# Shaping a minibinder for an HxlR-type helix-turn-helix protein

The starting design is a 65-residue minibinder that rests its second and third helices against a largely helical surface. That surface belongs to the target, an HTH hxlR-type domain-containing protein from Chitinophagaceae.

Target sequence: MVCPGEKIYDCKRQLLAIQDTLDIIGGKWKVTILGCLAMGGKRFMDLQRELAGIGPKMLSRELHELEMNGLIRKEEEGKYEMTAYSDSLKPVIQVLAEWGTQHRVKVMSMQ

Starting design: PSPREVIDEILEDPDPDRATRLFFIYGFLNAGSGPGYLSQEEQREMFAEFRRLLDEKVAAEAAAQ

A model of the two together, with the target as the first chain:
């Protein structure tokens, strides 16, 4: 049973927080956009040019959601930049990479 | 692995759009200050090399068809 011994509203808050995390990292573009911005601030058109295969409507939505989550900010010149808070996402993704690597090894060894 | 070895491995992917996304995921996770991390300038240099090699691969495949 998930969250045994906790108050019900604390368990629900944890489950919703997990869902929020999955909404941030589970898509094709948010971490990819952060990788592009790790090189320095960029305007919308620079991002679209450098991110292969993203349409402008999708990029606009992804940037808005990253801003709402405090992972990027739009500067006065229209440049998007990563916030320092975005660094807090890296350990989460590294655990996923570790688990996924072991998972691929397991799947490849199955008969 | 060296930065060039990482680029070469990513470029084995036949889908140039996915290769670009994988490159940026790598960059995000390795960006930082201090030992073992890539500075912004190192990331820009690595992206320029990645981009050049990707464009050459795409052009070569187009010419072969």
């Amino acid at each position: 049973m998930v969250c045994p011994g906790e108050k019900i509203y604390d368990c629900k808050r944890q489950l919703l927080a997990i869902q929020d995390t999955l909404d941030i990292i589970g898509g094709k573009w948010k971490v990819t956009i952060l990788g592009c911005l790790a090189m320095g601030g960029k305007r919308f058109m620079d991002l679209q040019r450098e991110l292969a295969g993203i349409g402008p409507k999708m990029l606009s939505r992804e940037l808005h959601e990253l801003e709402m989550n405090g992972l990027i900010r739009k500067e006065e010149e229209g440049k998007y930049e990563m916030t320092a808070y975005s660094d807090s996402l890296k350990p989460v993704i590294q655990v996923l990479a570790e688990w996924g690597t072991q998972h691929r090894v397991k799947v490849m060894s199955m008969q | 692995p060296s930065p060039r070895e990482v680029i070469d491995e990513i470029l084995e992917d036949p889908d140039p759009d996915r290769a670009t996304r994988l490159f940026f995921i790598y960059g995000f996770l390795n960006a930082g200050s201090g030992p073992g991390y890539l500075s912004q300038e190192e990331q820009r240099e690595m992206f320029a090399e990645f981009r050049r090699l990707l464009d050459e691969k795409v052009a070569a495949e187009a010419a072969a068809q």

The binder's second helix presents Asp17, Thr20, Arg21, Phe24, Phe28 and Leu29. Ala31 follows in a loop, and the third helix adds Gln40, Gln43, Arg44 and Phe47.

All structures and binding effects described here are computed, not measured. Each replacement is made in the binder and judged against the working design, the best one so far.

## 1. What does aspartate in place of Leu29 do?

Leu29, in the second helix, lies against target Lys90 and Ile93. Predicted binding is sharply reduced, and no reliable bound arrangement emerges. A short, charged side chain probably cannot cover isoleucine and the hydrocarbon stem of lysine.

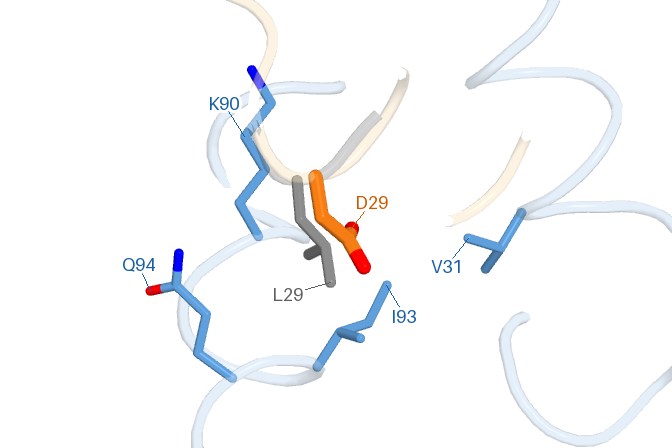
Aspartate (new, orange) in place of Leu29 (old, gray), overlaid on the earlier pose, with target Val31, Lys90, Ile93 and Gln94 (blue). Dashes in these pictures mark polar contacts in a single prediction; some don't hold up in repeat predictions, and the text doesn't count them.

## 2. How does serine in place of Ile25 fare?

Ile25, a turn earlier, only grazes target Val31 and Thr32. The predicted effect is strongly negative, leaving the binder's placement uncertain. Such light contacts hardly explain this; isoleucine may support the helix or its neighbors.

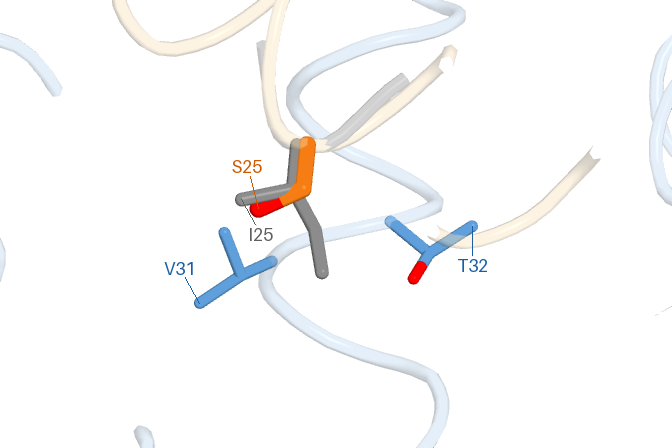
Serine in place of Ile25, overlaid on the earlier pose, with target Val31 and Thr32.

## 3. What follows from tyrosine in place of Arg21?

Arg21, in the second helix, touches target Trp29, Thr32 and the similarly charged Lys28. Predicted binding is essentially unchanged, so arginine stays. Tyrosine keeps only target Thr32, while other second-helix contacts are lost and third-helix contacts grow. Relief of charge repulsion may offset lost packing.

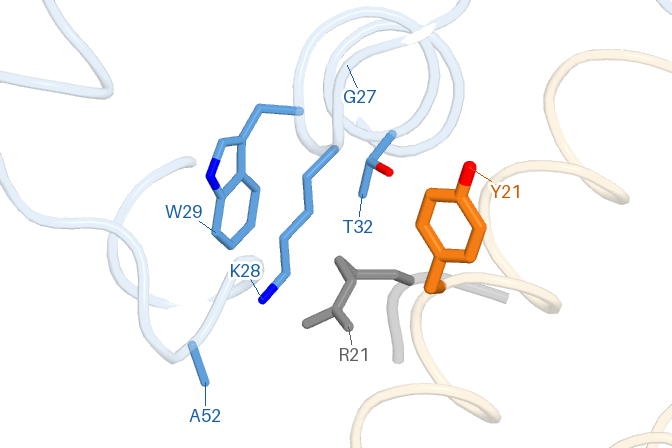
Tyrosine in place of Arg21, with target Lys28, Trp29 and Thr32.

## 4. What happens with lysine in place of Phe28?

Phe28 reaches from the second helix into a pocket of target Val31, Leu34, Met82, Leu89, Lys90 and Ile93, and makes a backbone hydrogen bond to that lysine. The replacement is computed to be highly unfavorable, with no convincing complex. Burying a charge among mostly nonpolar residues is probably costly.

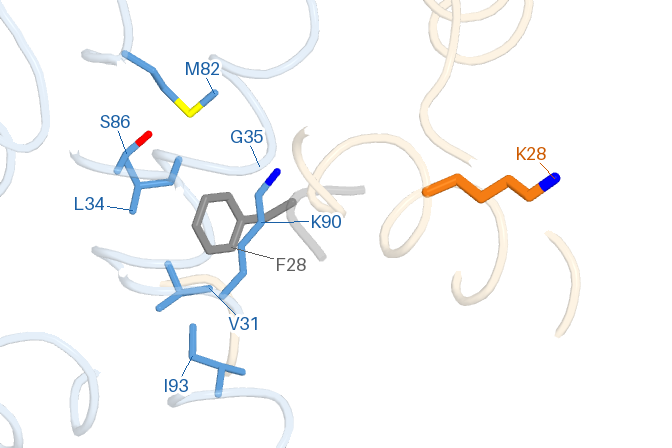
Lysine in place of Phe28, overlaid on the earlier pose, with target Val31, Leu34, Met82 and Ile93.

## 5. How do leucine in place of Asp17, serine in place of Ala31 and arginine in place of Gln40 combine?

Asp17 touches target Ala52, the Ala31 backbone hydrogen-bonds to target Lys90, and Gln40 meets target Met39. Predicted binding is improved, and this becomes the working design.

Leu17 keeps the alanine contact, and Ser31 adds a hydrogen bond to target Lys90. Arg40 touches target Met39 and Gly40 and forms a salt bridge with target Glu81. Meanwhile, Thr20 leaves target Ala52 and Phe24 leaves target Glu50. The new polar interactions may help, but no single replacement can be credited.

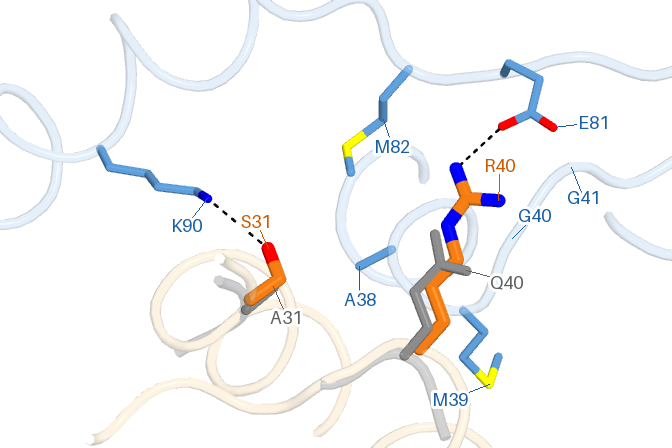
Arginine in place of Gln40 and serine in place of Ala31, with target Met39, Glu81 and Lys90.

## 6. What does lysine in place of Tyr37 change?

Tyr37 sits in a loop and has no lasting contact with the target. The predicted effect is positive, and Lys37 is carried forward. Lysine makes no lasting contact either, so the interface offers no direct explanation.

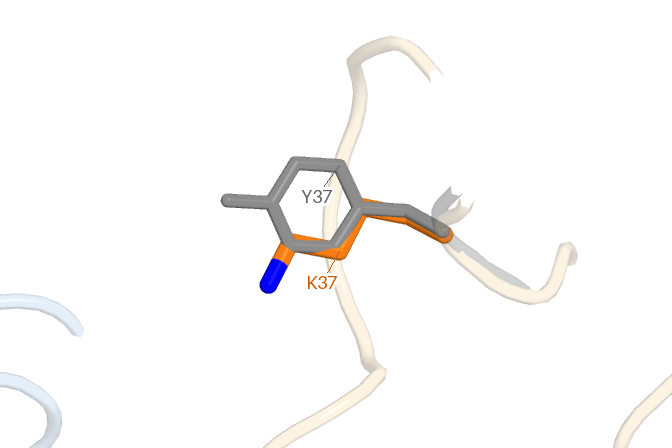
Lysine in place of Tyr37, with no target residue near enough to draw.

## 7. How does tryptophan in place of Phe24 fit?

Phe24, in the second helix, nestles against target Thr32, Gly35, Cys36, Met39 and Leu51. This design is predicted to bind far worse. Tryptophan loses target Leu51, and binder Phe47 parts from target Glu50, suggesting that the larger ring disturbs a close fit.

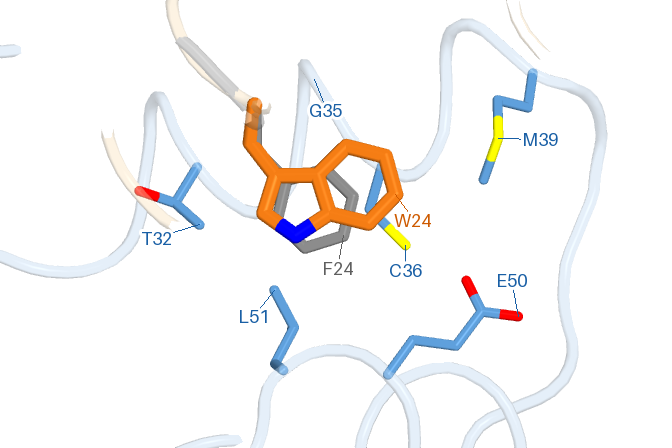
Tryptophan in place of Phe24, with target Thr32, Gly35, Cys36, Met39 and Leu51.

## 8. What about tryptophan in place of Phe28?

Phe28 occupies its nonpolar pocket, now also touching target Ser86. The replacement is predicted to be severely damaging. Tryptophan gains target Gly35 and Ala38 and a backbone hydrogen bond to target Lys90, but loses target Val31, Ser86 and Ile93. The bigger ring apparently cannot settle where phenylalanine does.

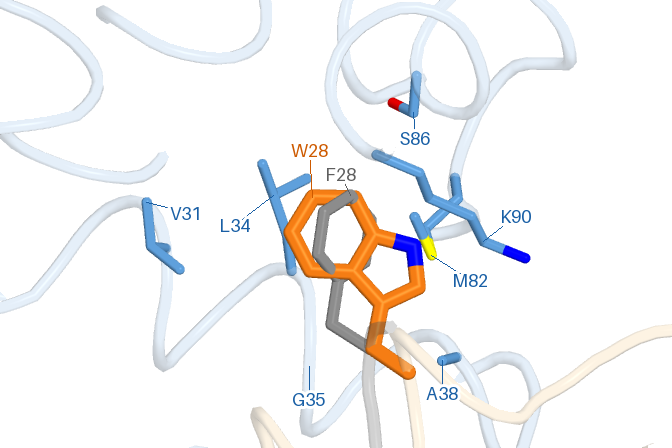
Tryptophan in place of Phe28, with target Leu34, Gly35, Ala38 and Met82.

## 9. How does isoleucine in place of Phe28 compare?

The Phe28 ring touches hydrophobic target residues including Leu34, Met82 and Ile93. Predicted binding is greatly reduced, and no dependable pose is found. Hydrophobicity alone seems insufficient, since branched isoleucine lacks the ring's reach and flat shape.

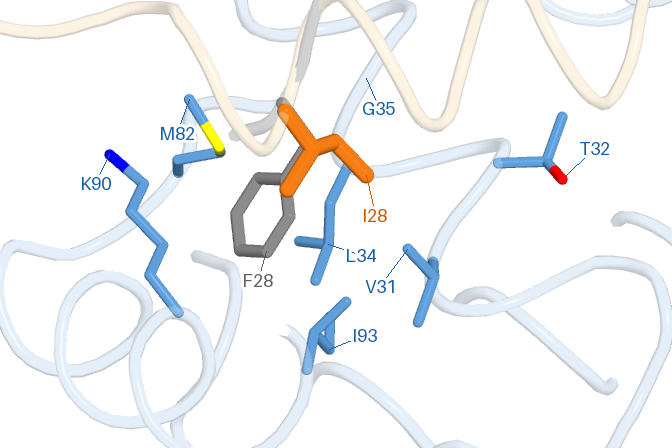
Isoleucine in place of Phe28, overlaid on the earlier pose, with target Leu34, Met82 and Ile93.

## 10. What comes of isoleucine in place of Phe28, threonine in place of Arg40 and glutamate in place of Gln43?

Phe28 fills the pocket, Arg40 pairs with target Glu81, and Gln43 touches target Ala38 and Met39. The combination is computed to be very unfavorable, with no trustworthy placement. Isoleucine alone had a similar result, so the other replacements cannot be judged.

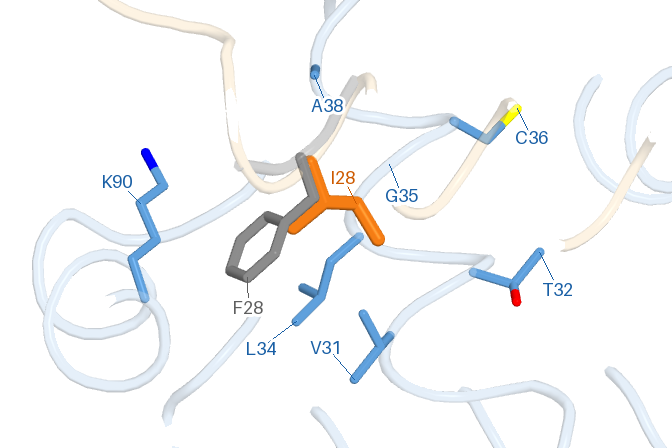
Isoleucine in place of Phe28, overlaid on the earlier pose, with target Val31, Leu34 and Lys90.

## 11. What does serine in place of Phe28 do?

Phe28 spans the pocket between target Val31 and Met82. The predicted effect is strongly negative, and the complex is poorly defined. Small, polar serine probably leaves the pocket empty. Taken together, the replacements here suggest that both shape and nonpolar character matter.

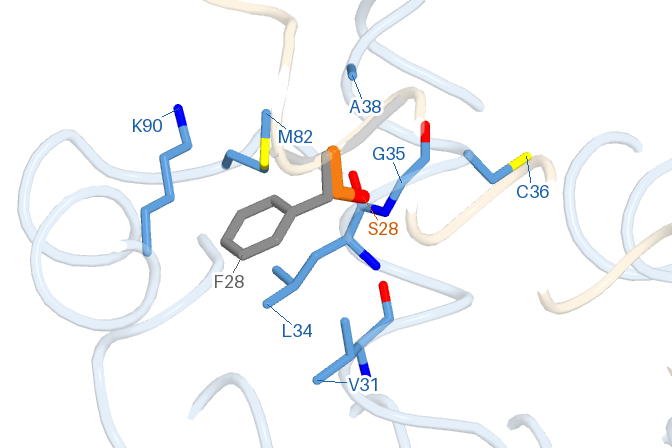
Serine in place of Phe28, overlaid on the earlier pose, with target Val31, Leu34 and Met82.

## 12. How does lysine in place of Ala59 fare?

Ala59 lies late in the third helix, without persistent target contact. Lysine is predicted to be tolerated, with no clear gain, and is not kept. It also stays off the target, which probably explains the neutral result.

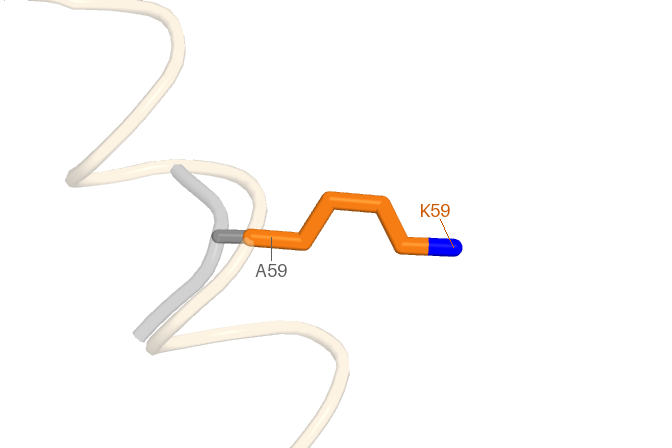
Lysine in place of Ala59, with no target residue near enough to draw.

## 13. What follows from arginine in place of Thr20?

Thr20, in the second helix, brushes target Glu50 and Leu51. Predicted binding is about unchanged, and threonine remains. Arginine hydrogen-bonds to the backbone of target Glu50 and rests on target Leu51 and Ala52. The cost of ordering its flexible side chain may cancel those gains.

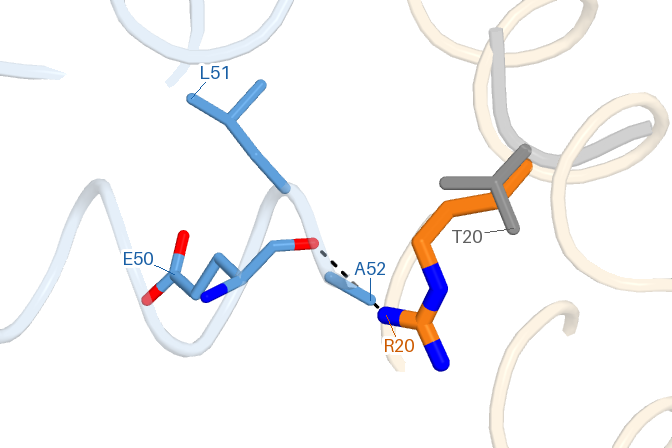
Arginine in place of Thr20, with target Glu50, Leu51 and Ala52.

## 14. What happens with isoleucine in place of Arg44?

Arg44, in the third helix, leans on target Met39 and hydrogen-bonds to its backbone. The predicted effect is roughly neutral, so the working design stands. Isoleucine keeps the packing without the bond, and binder Arg40 loses its salt bridge. Neither polar interaction appears essential.

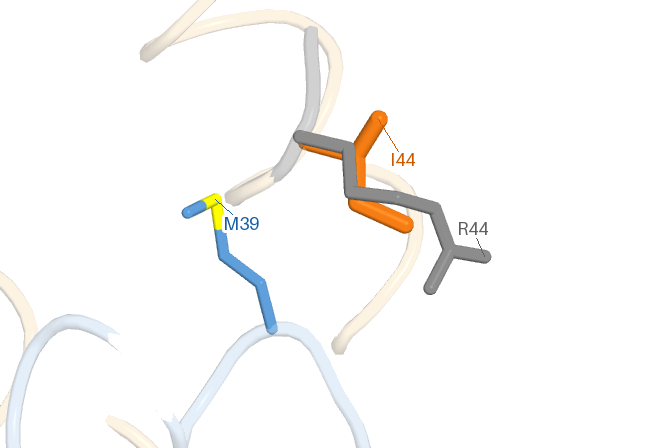
Isoleucine in place of Arg44, with target Met39.

## 15. How do arginine in place of Thr20 and leucines in place of Phe23 and Phe24 combine?

Along the second helix, Thr20 skims target Glu50 and Leu51, Phe23 has no regular target partner, and Phe24 covers the patch around target Gly35. This design is predicted to bind much worse.

Arg20 touches target Ala52, Leu23 stays out of contact, and Leu24 fails to reach target Met39 and Leu51. Arg20 was tolerated alone, so the leucines are the likelier cause, though their effects cannot be separated.

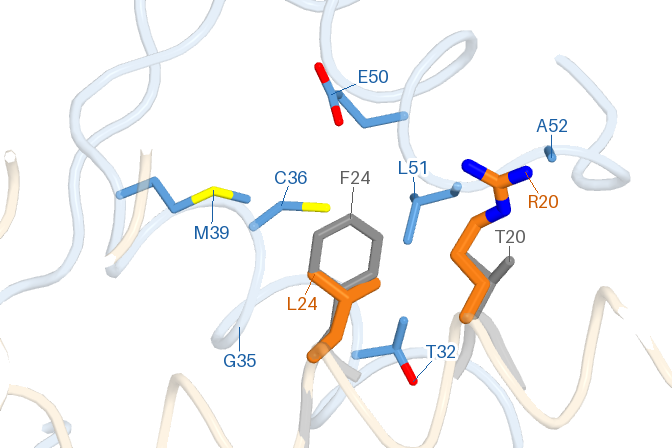
Leucine in place of Phe24 and arginine in place of Thr20, with target Gly35, Met39, Leu51 and Ala52.

## 16. What does serine in place of Leu29 change?

Leu29 covers target Lys90 and Ile93. Serine is predicted to be highly damaging, and the binder finds no reliable position. Since neutral serine and charged aspartate both fare poorly, lost nonpolar packing is the likely common cause.

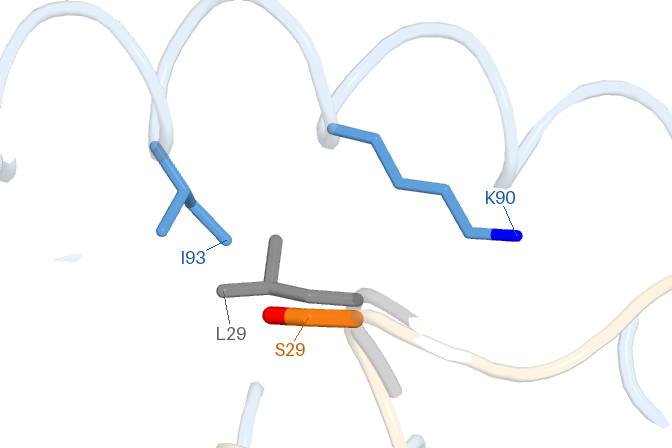
Serine in place of Leu29, overlaid on the earlier pose, with target Lys90 and Ile93.

## 17. How does methionine in place of Gln43 compare?

Gln43, in the third helix, lies over target Ala38 and Met39. Methionine is computed to be favorable and joins the working design. It touches the same residues, probably matching their nonpolar surface better than an amide does. Elsewhere, Phe28 regains its backbone hydrogen bond to target Lys90, while Ser31 loses its side-chain bond there.

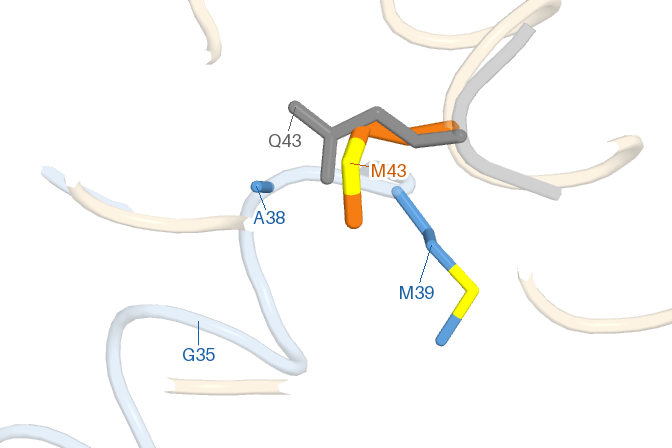
Methionine in place of Gln43, with target Gly35, Ala38 and Met39.

## 18. What comes of glutamine in place of Ser31?

Ser31, in the loop, makes a backbone hydrogen bond to target Lys90. Predicted binding is reduced, so serine stays. Glutamine keeps that bond and reaches target Ala38, but binder Met43 loses target Ala38 and Met39. The two side chains may compete for the same surface.

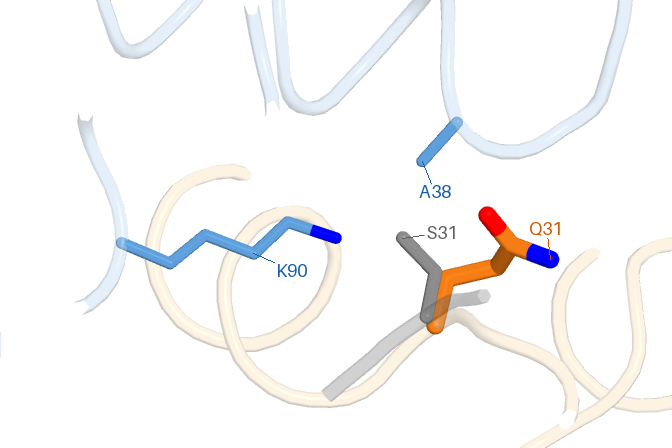
Glutamine in place of Ser31, with target Ala38 and Lys90.

## What the target asks of a binder

Design 17 is the best overall and is predicted to bind far better than the start. It carries Leu17, Ser31, Lys37, Arg40 and Met43.

Final design: PSPREVIDEILEDPDPLRATRLFFIYGFLNSGSGPGKLSREEMREMFAEFRRLLDEKVAAEAAAQ

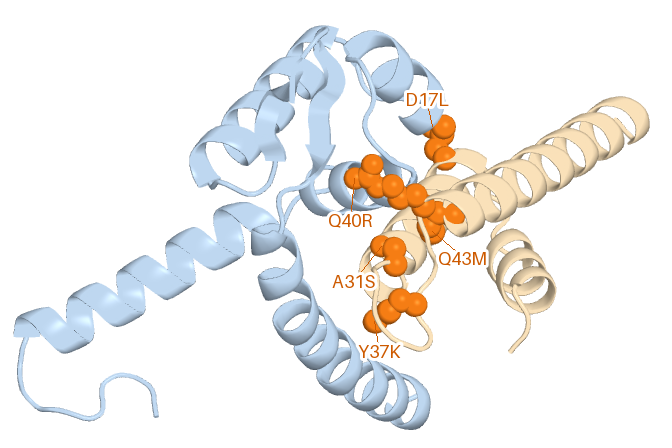
The final complex, with the target pale blue, the binder pale orange and side chains that differ from the start as orange spheres.

The predictions favor a closely fitted nonpolar core on the binder's second helix: phenylalanine at 24 over target Gly35 and Cys36, phenylalanine at 28 in the pocket around target Leu34 and Met82, and leucine at 29 against target Lys90 and Ile93. They also favor keeping binder Ile25, despite its light contact.

Around that core, they favor methionine at binder position 43, a small residue at 31 and, for unclear reasons, lysine at 37. Leu17, Ser31 and Arg40 are predicted to be advantageous over their starting residues only as a group. Binder positions 20, 21, 44 and 59 each tolerate the single replacement tried, and an extra hydrogen bond does not guarantee a predicted gain.

The predictions argue against small polar or charged residues in the core, glutamine at 31, and exchanging either anchoring phenylalanine for a larger ring or an aliphatic side chain.